Residue swaps in an antibody Fv directed at GrpE

The target is protein GrpE from Ligilactobacillus equi: MTDKYYRAEAEMANMTKRMKKEQEQILKYQGQDLIKEILPSLDNLNRALEIEVDDEASVQLKKGVEMVASGVENALKNHHVEKIASLGEKFDPTKHQAVQSVPVEDGQEADTIVQVFQDGYMLKDRVLRPAMVVVAQ

The starting Fv, with its heavy (HC) and light (LC) chains each numbered sequentially, is: VH: QVQLVQSGAEVAKPGTSVKLSCKASGYSFNKREFQWVKQRPGQGLEWIGTIDLGKGTTGYAQKFQGKATLTADKSSKTVYMHLSSLASEDSAVYYCARNNAKPTRAPAYWGQGTSVTVSS VL: DIVMTQSHLSMSTSLGDPVSITCKASQDVLMAVAWYQQKPGQSPRRLIYSALIRDIGVPDRFTGSGAGTDFTFTISSVQAEDLAVYYCQQVNSDTLTFGGGTKLEIK

All structures and binding changes described here come from a model's prediction for each mutant, not from measurement.

The first mutant carries two swaps, R to N at HC position 32 and I to D at LC position 53, which together appear to impair predicted binding severely. In the starting design, HC R32 in CDR-H1 forms a salt bridge with target E52, and LC I53 in CDR-L2 rests against target R47 and M132. The model cannot place the mutant reliably. Losing the charge pair, putting a carboxylate in a nonpolar contact, or both could be responsible. The starting design remains the template, the best design so far and the basis of the next mutant.

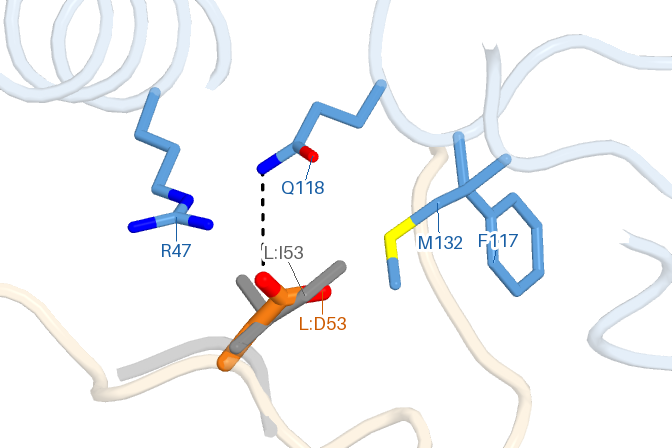
The I to D swap at LC position 53 is shown with target R47, F117, Q118 and M132, with the old side chain gray, the new one orange and target residues blue. Throughout, dashed lines are the polar contacts of just the one model drawn; the discussion ignores those that don't recur across predictions.

From what the model says, S to N at HC position 28 likely has no effect on binding. Serine at this CDR-H1 position only grazes target E52, and asparagine does the same. One small polar group replaces another at the margin of the interface, and the swap is not kept.

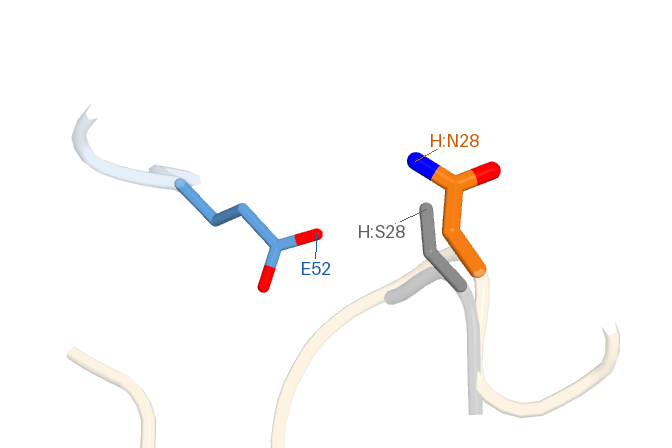
The S to N swap at HC position 28 is shown beside target E52.

For Y to F at HC position 27, the model expects binding to hold. The CDR-H1 tyrosine lies against target D54, while phenylalanine touches target E52 and V53 as well. The hydroxyl seems dispensable, but the wider contact brings no clear gain, so the template keeps tyrosine.

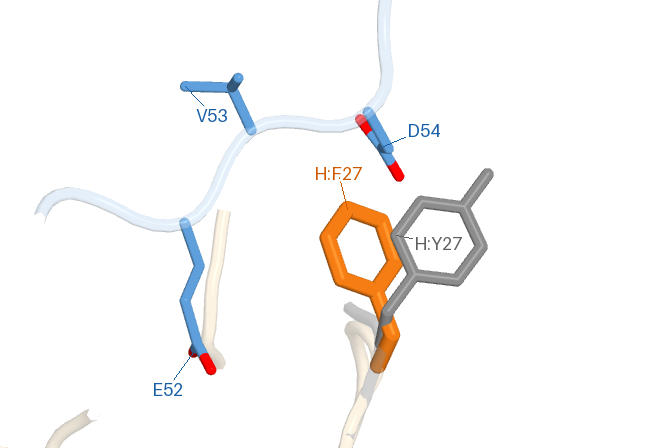
The Y to F swap at HC position 27 is shown with target E52, V53 and D54.

Relative to the template, L to T at LC position 30 makes the predicted interaction much weaker. The leucine, in CDR-L1, covers target V99, Q100 and S101, where a loop runs into a strand. With threonine, no dependable complex emerges. This shorter, more polar side chain probably offers too little nonpolar surface for that stretch, and leucine stays.

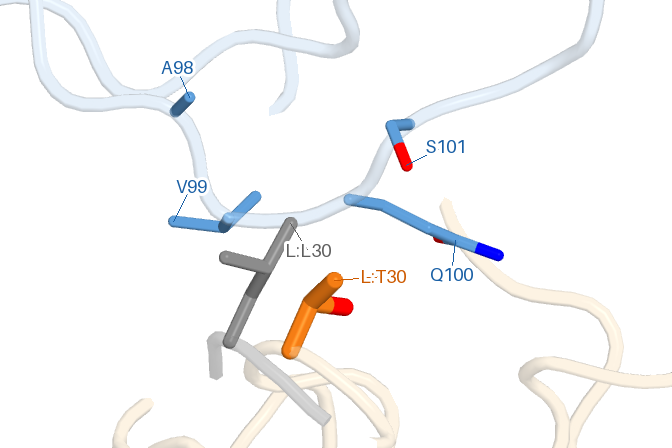
The L to T swap at LC position 30 is shown with target A98, V99, Q100 and S101.

Next door, M to T at LC position 31 appears to impair modelled binding sharply. Methionine lies against target Q97 and V99, and its backbone hydrogen-bonds to the backbone of V99. The mutant's placement is uncertain. Threonine is short and branches close to the main chain, so it may fail to reach the same surface or may disturb the backbone pairing. The template is unchanged.

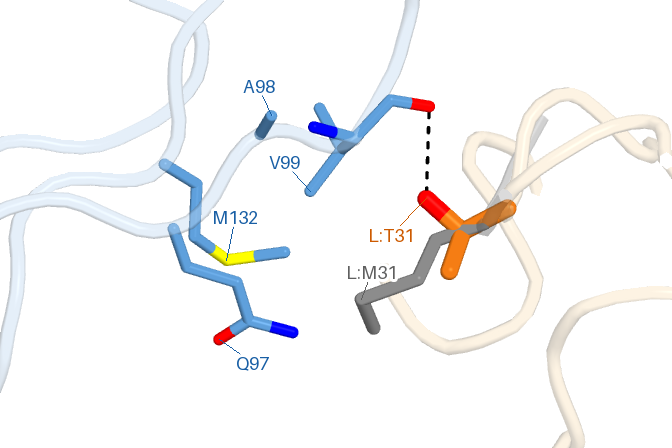
The M to T swap at LC position 31 is shown with target Q97, A98, V99 and M132.

According to the model, I to L at LC position 53 likely leaves binding as it is. Isoleucine contacts target R47 and M132, whereas leucine keeps only M132. This suggests that a nonpolar group beside the target methionine matters more than its exact branching. With no gain, the template retains isoleucine.

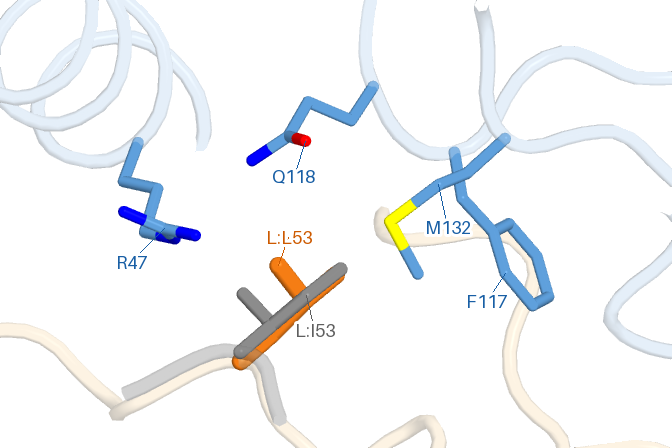
The I to L swap at LC position 53 is shown with target R47, F117, Q118 and M132.

For S to R at LC position 50, the model expects binding to fall steeply. The small CDR-L2 serine sits against the ring of target F117, and the arginine mutant finds no convincing fit. A long, charged side chain plausibly lacks room on this largely nonpolar surface. The swap is dropped.

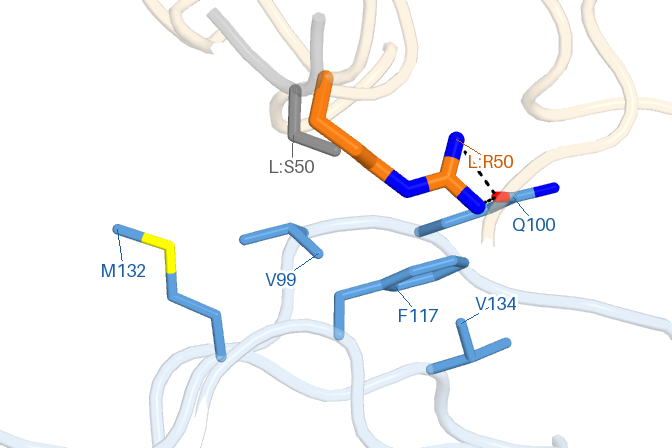
The S to R swap at LC position 50 is shown with target V99, Q100, F117, M132 and V134.

Compared with the template, N to Q at LC position 92 makes the predicted interaction stronger. Asparagine in CDR-L3 hydrogen-bonds to the backbone of target S101. Glutamine keeps that bond and adds one to the serine side chain, probably because an extra methylene gives its amide more reach. Elsewhere, HC K55 gains a salt bridge with target E105, LC V91 gains a backbone hydrogen bond to target Q100, and LC I53 takes over from LC S50 against target F117. This mutant becomes the template.

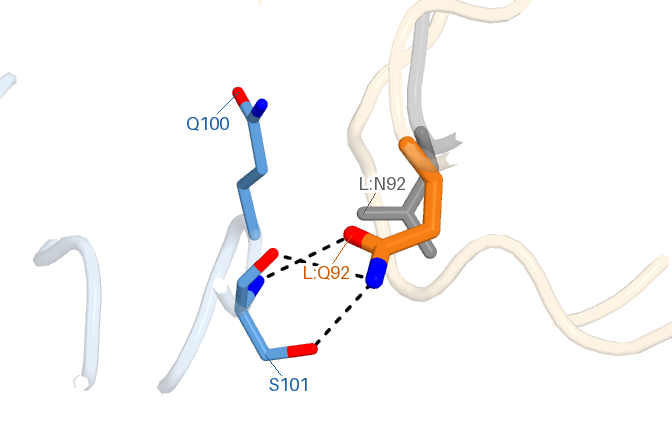
The N to Q swap at LC position 92 is shown with target Q100 and S101.

Together, T to L at HC position 104 and M to R at LC position 31 appear to have no effect on predicted binding. In CDR-H3, leucine meets target F117 as threonine does. LC R31 preserves the contacts with target Q97 and V99 and the backbone hydrogen bond, but loses a contact that methionine makes with target M132 in this template. Set beside the threonine result, this hints that LC position 31 needs a long, flexible side chain, although the paired swaps could offset each other. Neither is adopted here.

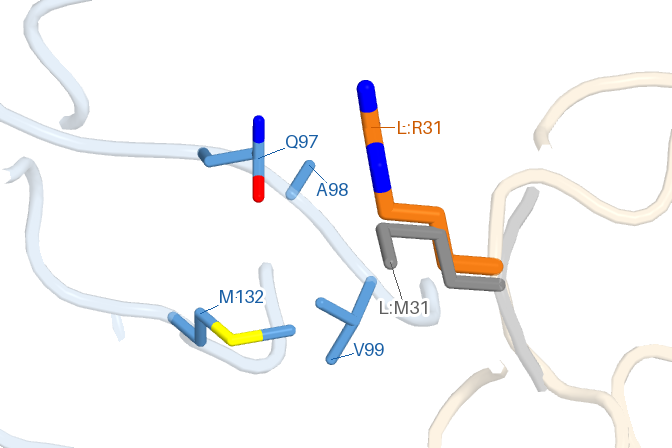
The M to R swap at LC position 31 is shown with target Q97, A98, V99 and M132.

From what the model says, A to V at LC position 32 likely diminishes binding greatly. This CDR-L1 alanine pairs its backbone with that of target V99 and fits against target Q100. The valine mutant has no trustworthy bound structure. Where two main chains approach so closely, added methyl groups may push them apart, and alanine stays.

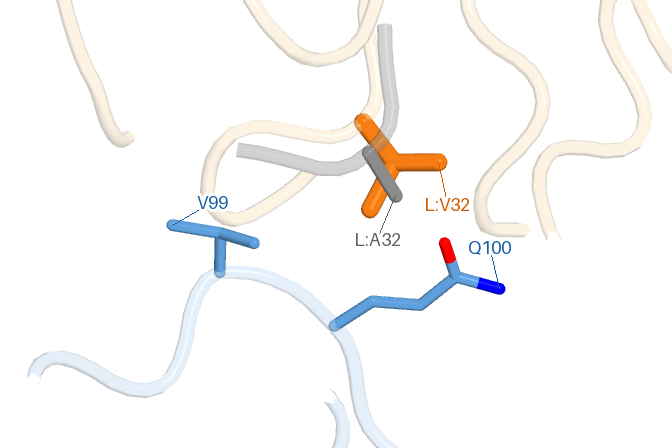
The A to V swap at LC position 32 is shown with target V99 and Q100.

For R to N at HC position 105, the model expects binding to stay level. Both side chains at this CDR-H3 position merely brush target Q100, so the length and charge of arginine seem to contribute little. The template stays as it is.

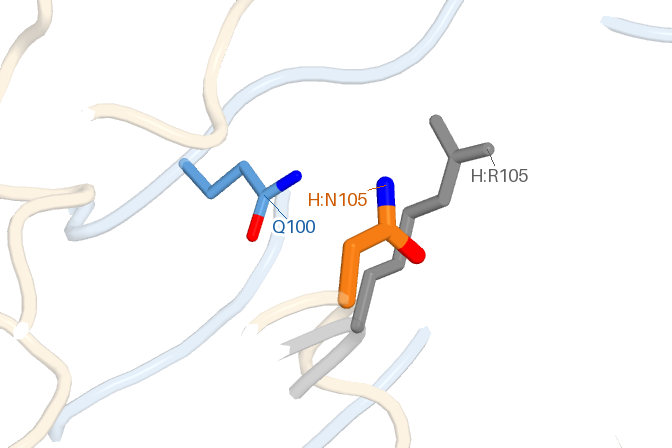
The R to N swap at HC position 105 is shown beside target Q100.

Relative to the template, T to L at HC position 104 combined with L to I at LC position 30 makes the computed interaction stronger. The local contacts do not explain why. HC T104 rests on target F117, whereas leucine only skims target Q115 and F117. LC I30 keeps target V99 and Q100 but lets go of S101. Farther away, LC Y49 gains a hydrogen bond to target R47.

Neither swap is tested alone, so neither can take the credit. Still, isoleucine branches just as threonine does, which suggests that the earlier loss at LC position 30 comes from polarity or size. Both swaps enter the template.

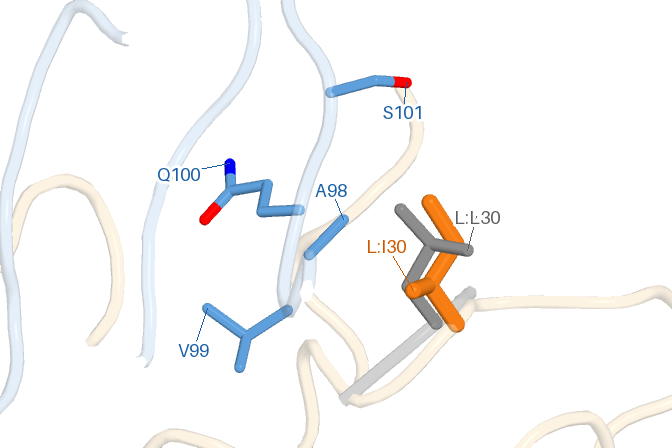
The L to I swap at LC position 30 is shown with target A98, V99, Q100 and S101.

The pair Y to D at LC position 49 and I to Q at LC position 56 appears to impair predicted binding. The framework tyrosine hydrogen-bonds to R47 on a target helix, while aspartate makes no lasting contact, perhaps being too short despite its complementary charge. LC I56 in CDR-L2 leans on target A48, whereas glutamine only grazes target N44 and R47. LC I30 picks up target S101, but HC K102 loses a hydrogen bond to the backbone of target V116. Either swap could cause the decline, and both are discarded.

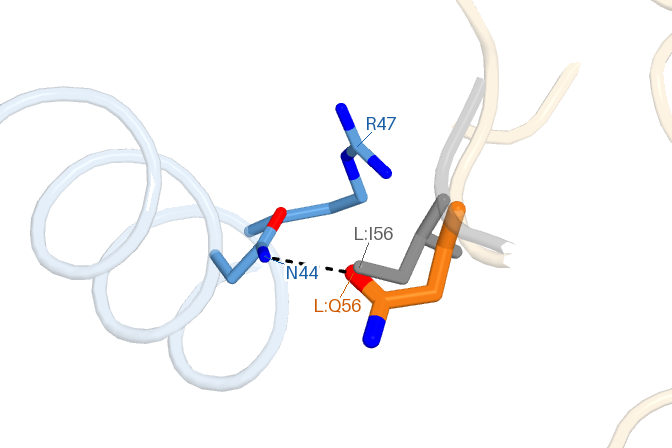
The I to Q swap at LC position 56 is shown with target N44 and R47, with the old binder laid onto the new pose.

By the model's account, I to D at LC position 53, now on its own, likely diminishes binding severely. In the current template, isoleucine contacts target F117 and M132, and with aspartate the Fv cannot be positioned with any certainty. Burying a charge against these nonpolar side chains is probably costly, which fits the tolerance for leucine. This swap could account for the first mutant's result, though the effect of asparagine at HC position 32 remains unknown. Isoleucine is retained.

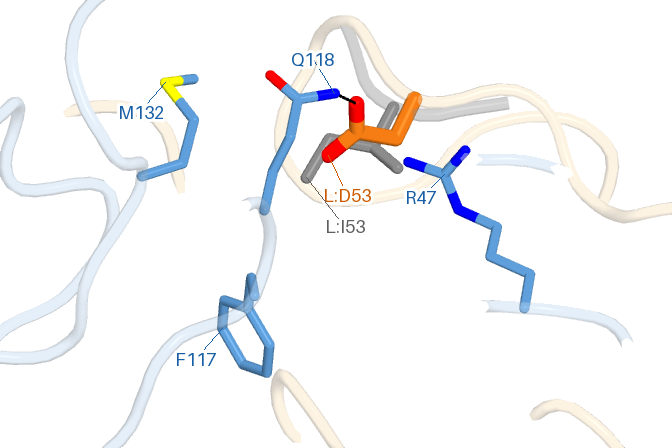
The I to D swap at LC position 53 is shown with target R47, F117, Q118 and M132.

For P to Y at HC position 103, the model expects binding to rise greatly. In the template, this CDR-H3 proline makes only glancing contact with target Q115. Tyrosine lies across the target strand residues V102, V114, Q115 and V134, hydrogen-bonds to target E105 and Q108 in a loop, and makes backbone hydrogen bonds to target Q100 and Q115. Its ring plausibly suits the valines while its hydroxyl reaches their polar neighbors. Replacing proline also frees a backbone NH to act as a donor.

The surrounding contacts shift as well. HC K102 gives up its salt bridge with target E50 and its bond to the backbone of target V116, pairing with target E105 instead. HC R32 loses its salt bridge with target E52, while HC V2 gains contact with that glutamate and LC I56 with target R47. The gains seem to outweigh the losses, and this mutant becomes the template.

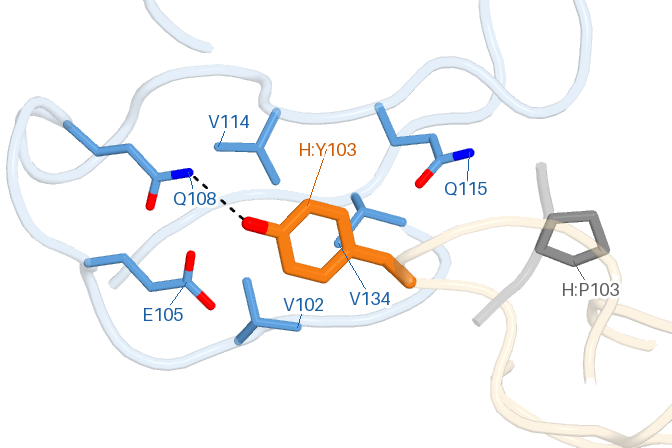
The P to Y swap at HC position 103 is shown with target V102, E105, Q108, V114, Q115 and V134, with the old binder laid onto the new pose.

This template is the best design overall and is predicted to bind far better than the start, with a confidently modelled interface. It carries P to Y at HC position 103, T to L at HC position 104, L to I at LC position 30 and N to Q at LC position 92.

Its sequence is: VH: QVQLVQSGAEVAKPGTSVKLSCKASGYSFNKREFQWVKQRPGQGLEWIGTIDLGKGTTGYAQKFQGKATLTADKSSKTVYMHLSSLASEDSAVYYCARNNAKYLRAPAYWGQGTSVTVSS VL: DIVMTQSHLSMSTSLGDPVSITCKASQDVIMAVAWYQQKPGQSPRRLIYSALIRDIGVPDRFTGSGAGTDFTFTISSVQAEDLAVYYCQQVQSDTLTFGGGTKLEIK

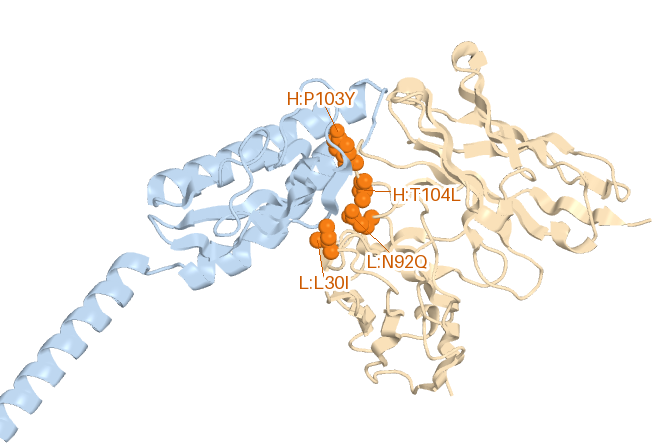
The whole final complex is shown with the target pale blue, the binder pale orange and the side chains that differ from the start as orange spheres.

Against this target, the predictions favor a binder that covers the nonpolar surface of the strands and hydrogen-bonds along its edges. Tyrosine at HC position 103 does both, and glutamine at LC position 92 reaches both the backbone and side chain of target S101. Along target Q97 to S101, the model prefers a sizeable aliphatic residue at LC position 30, a long, flexible one at LC position 31 and a small one at LC position 32. Around target F117 and M132, it favors isoleucine or leucine at LC position 53 and a small residue at LC position 50, and it accepts leucine at HC position 104. LC Y49 and I56 are best kept together against target R47 and A48, while HC K102 and R98 supply positive charges for target E105 and E52, respectively.

The swaps tried at HC positions 27, 28 and 105 make little predicted difference. The choices the predictions disfavor most all lie in the light chain: threonine at position 30 or 31, valine at position 32, arginine at position 50 and aspartate at position 53.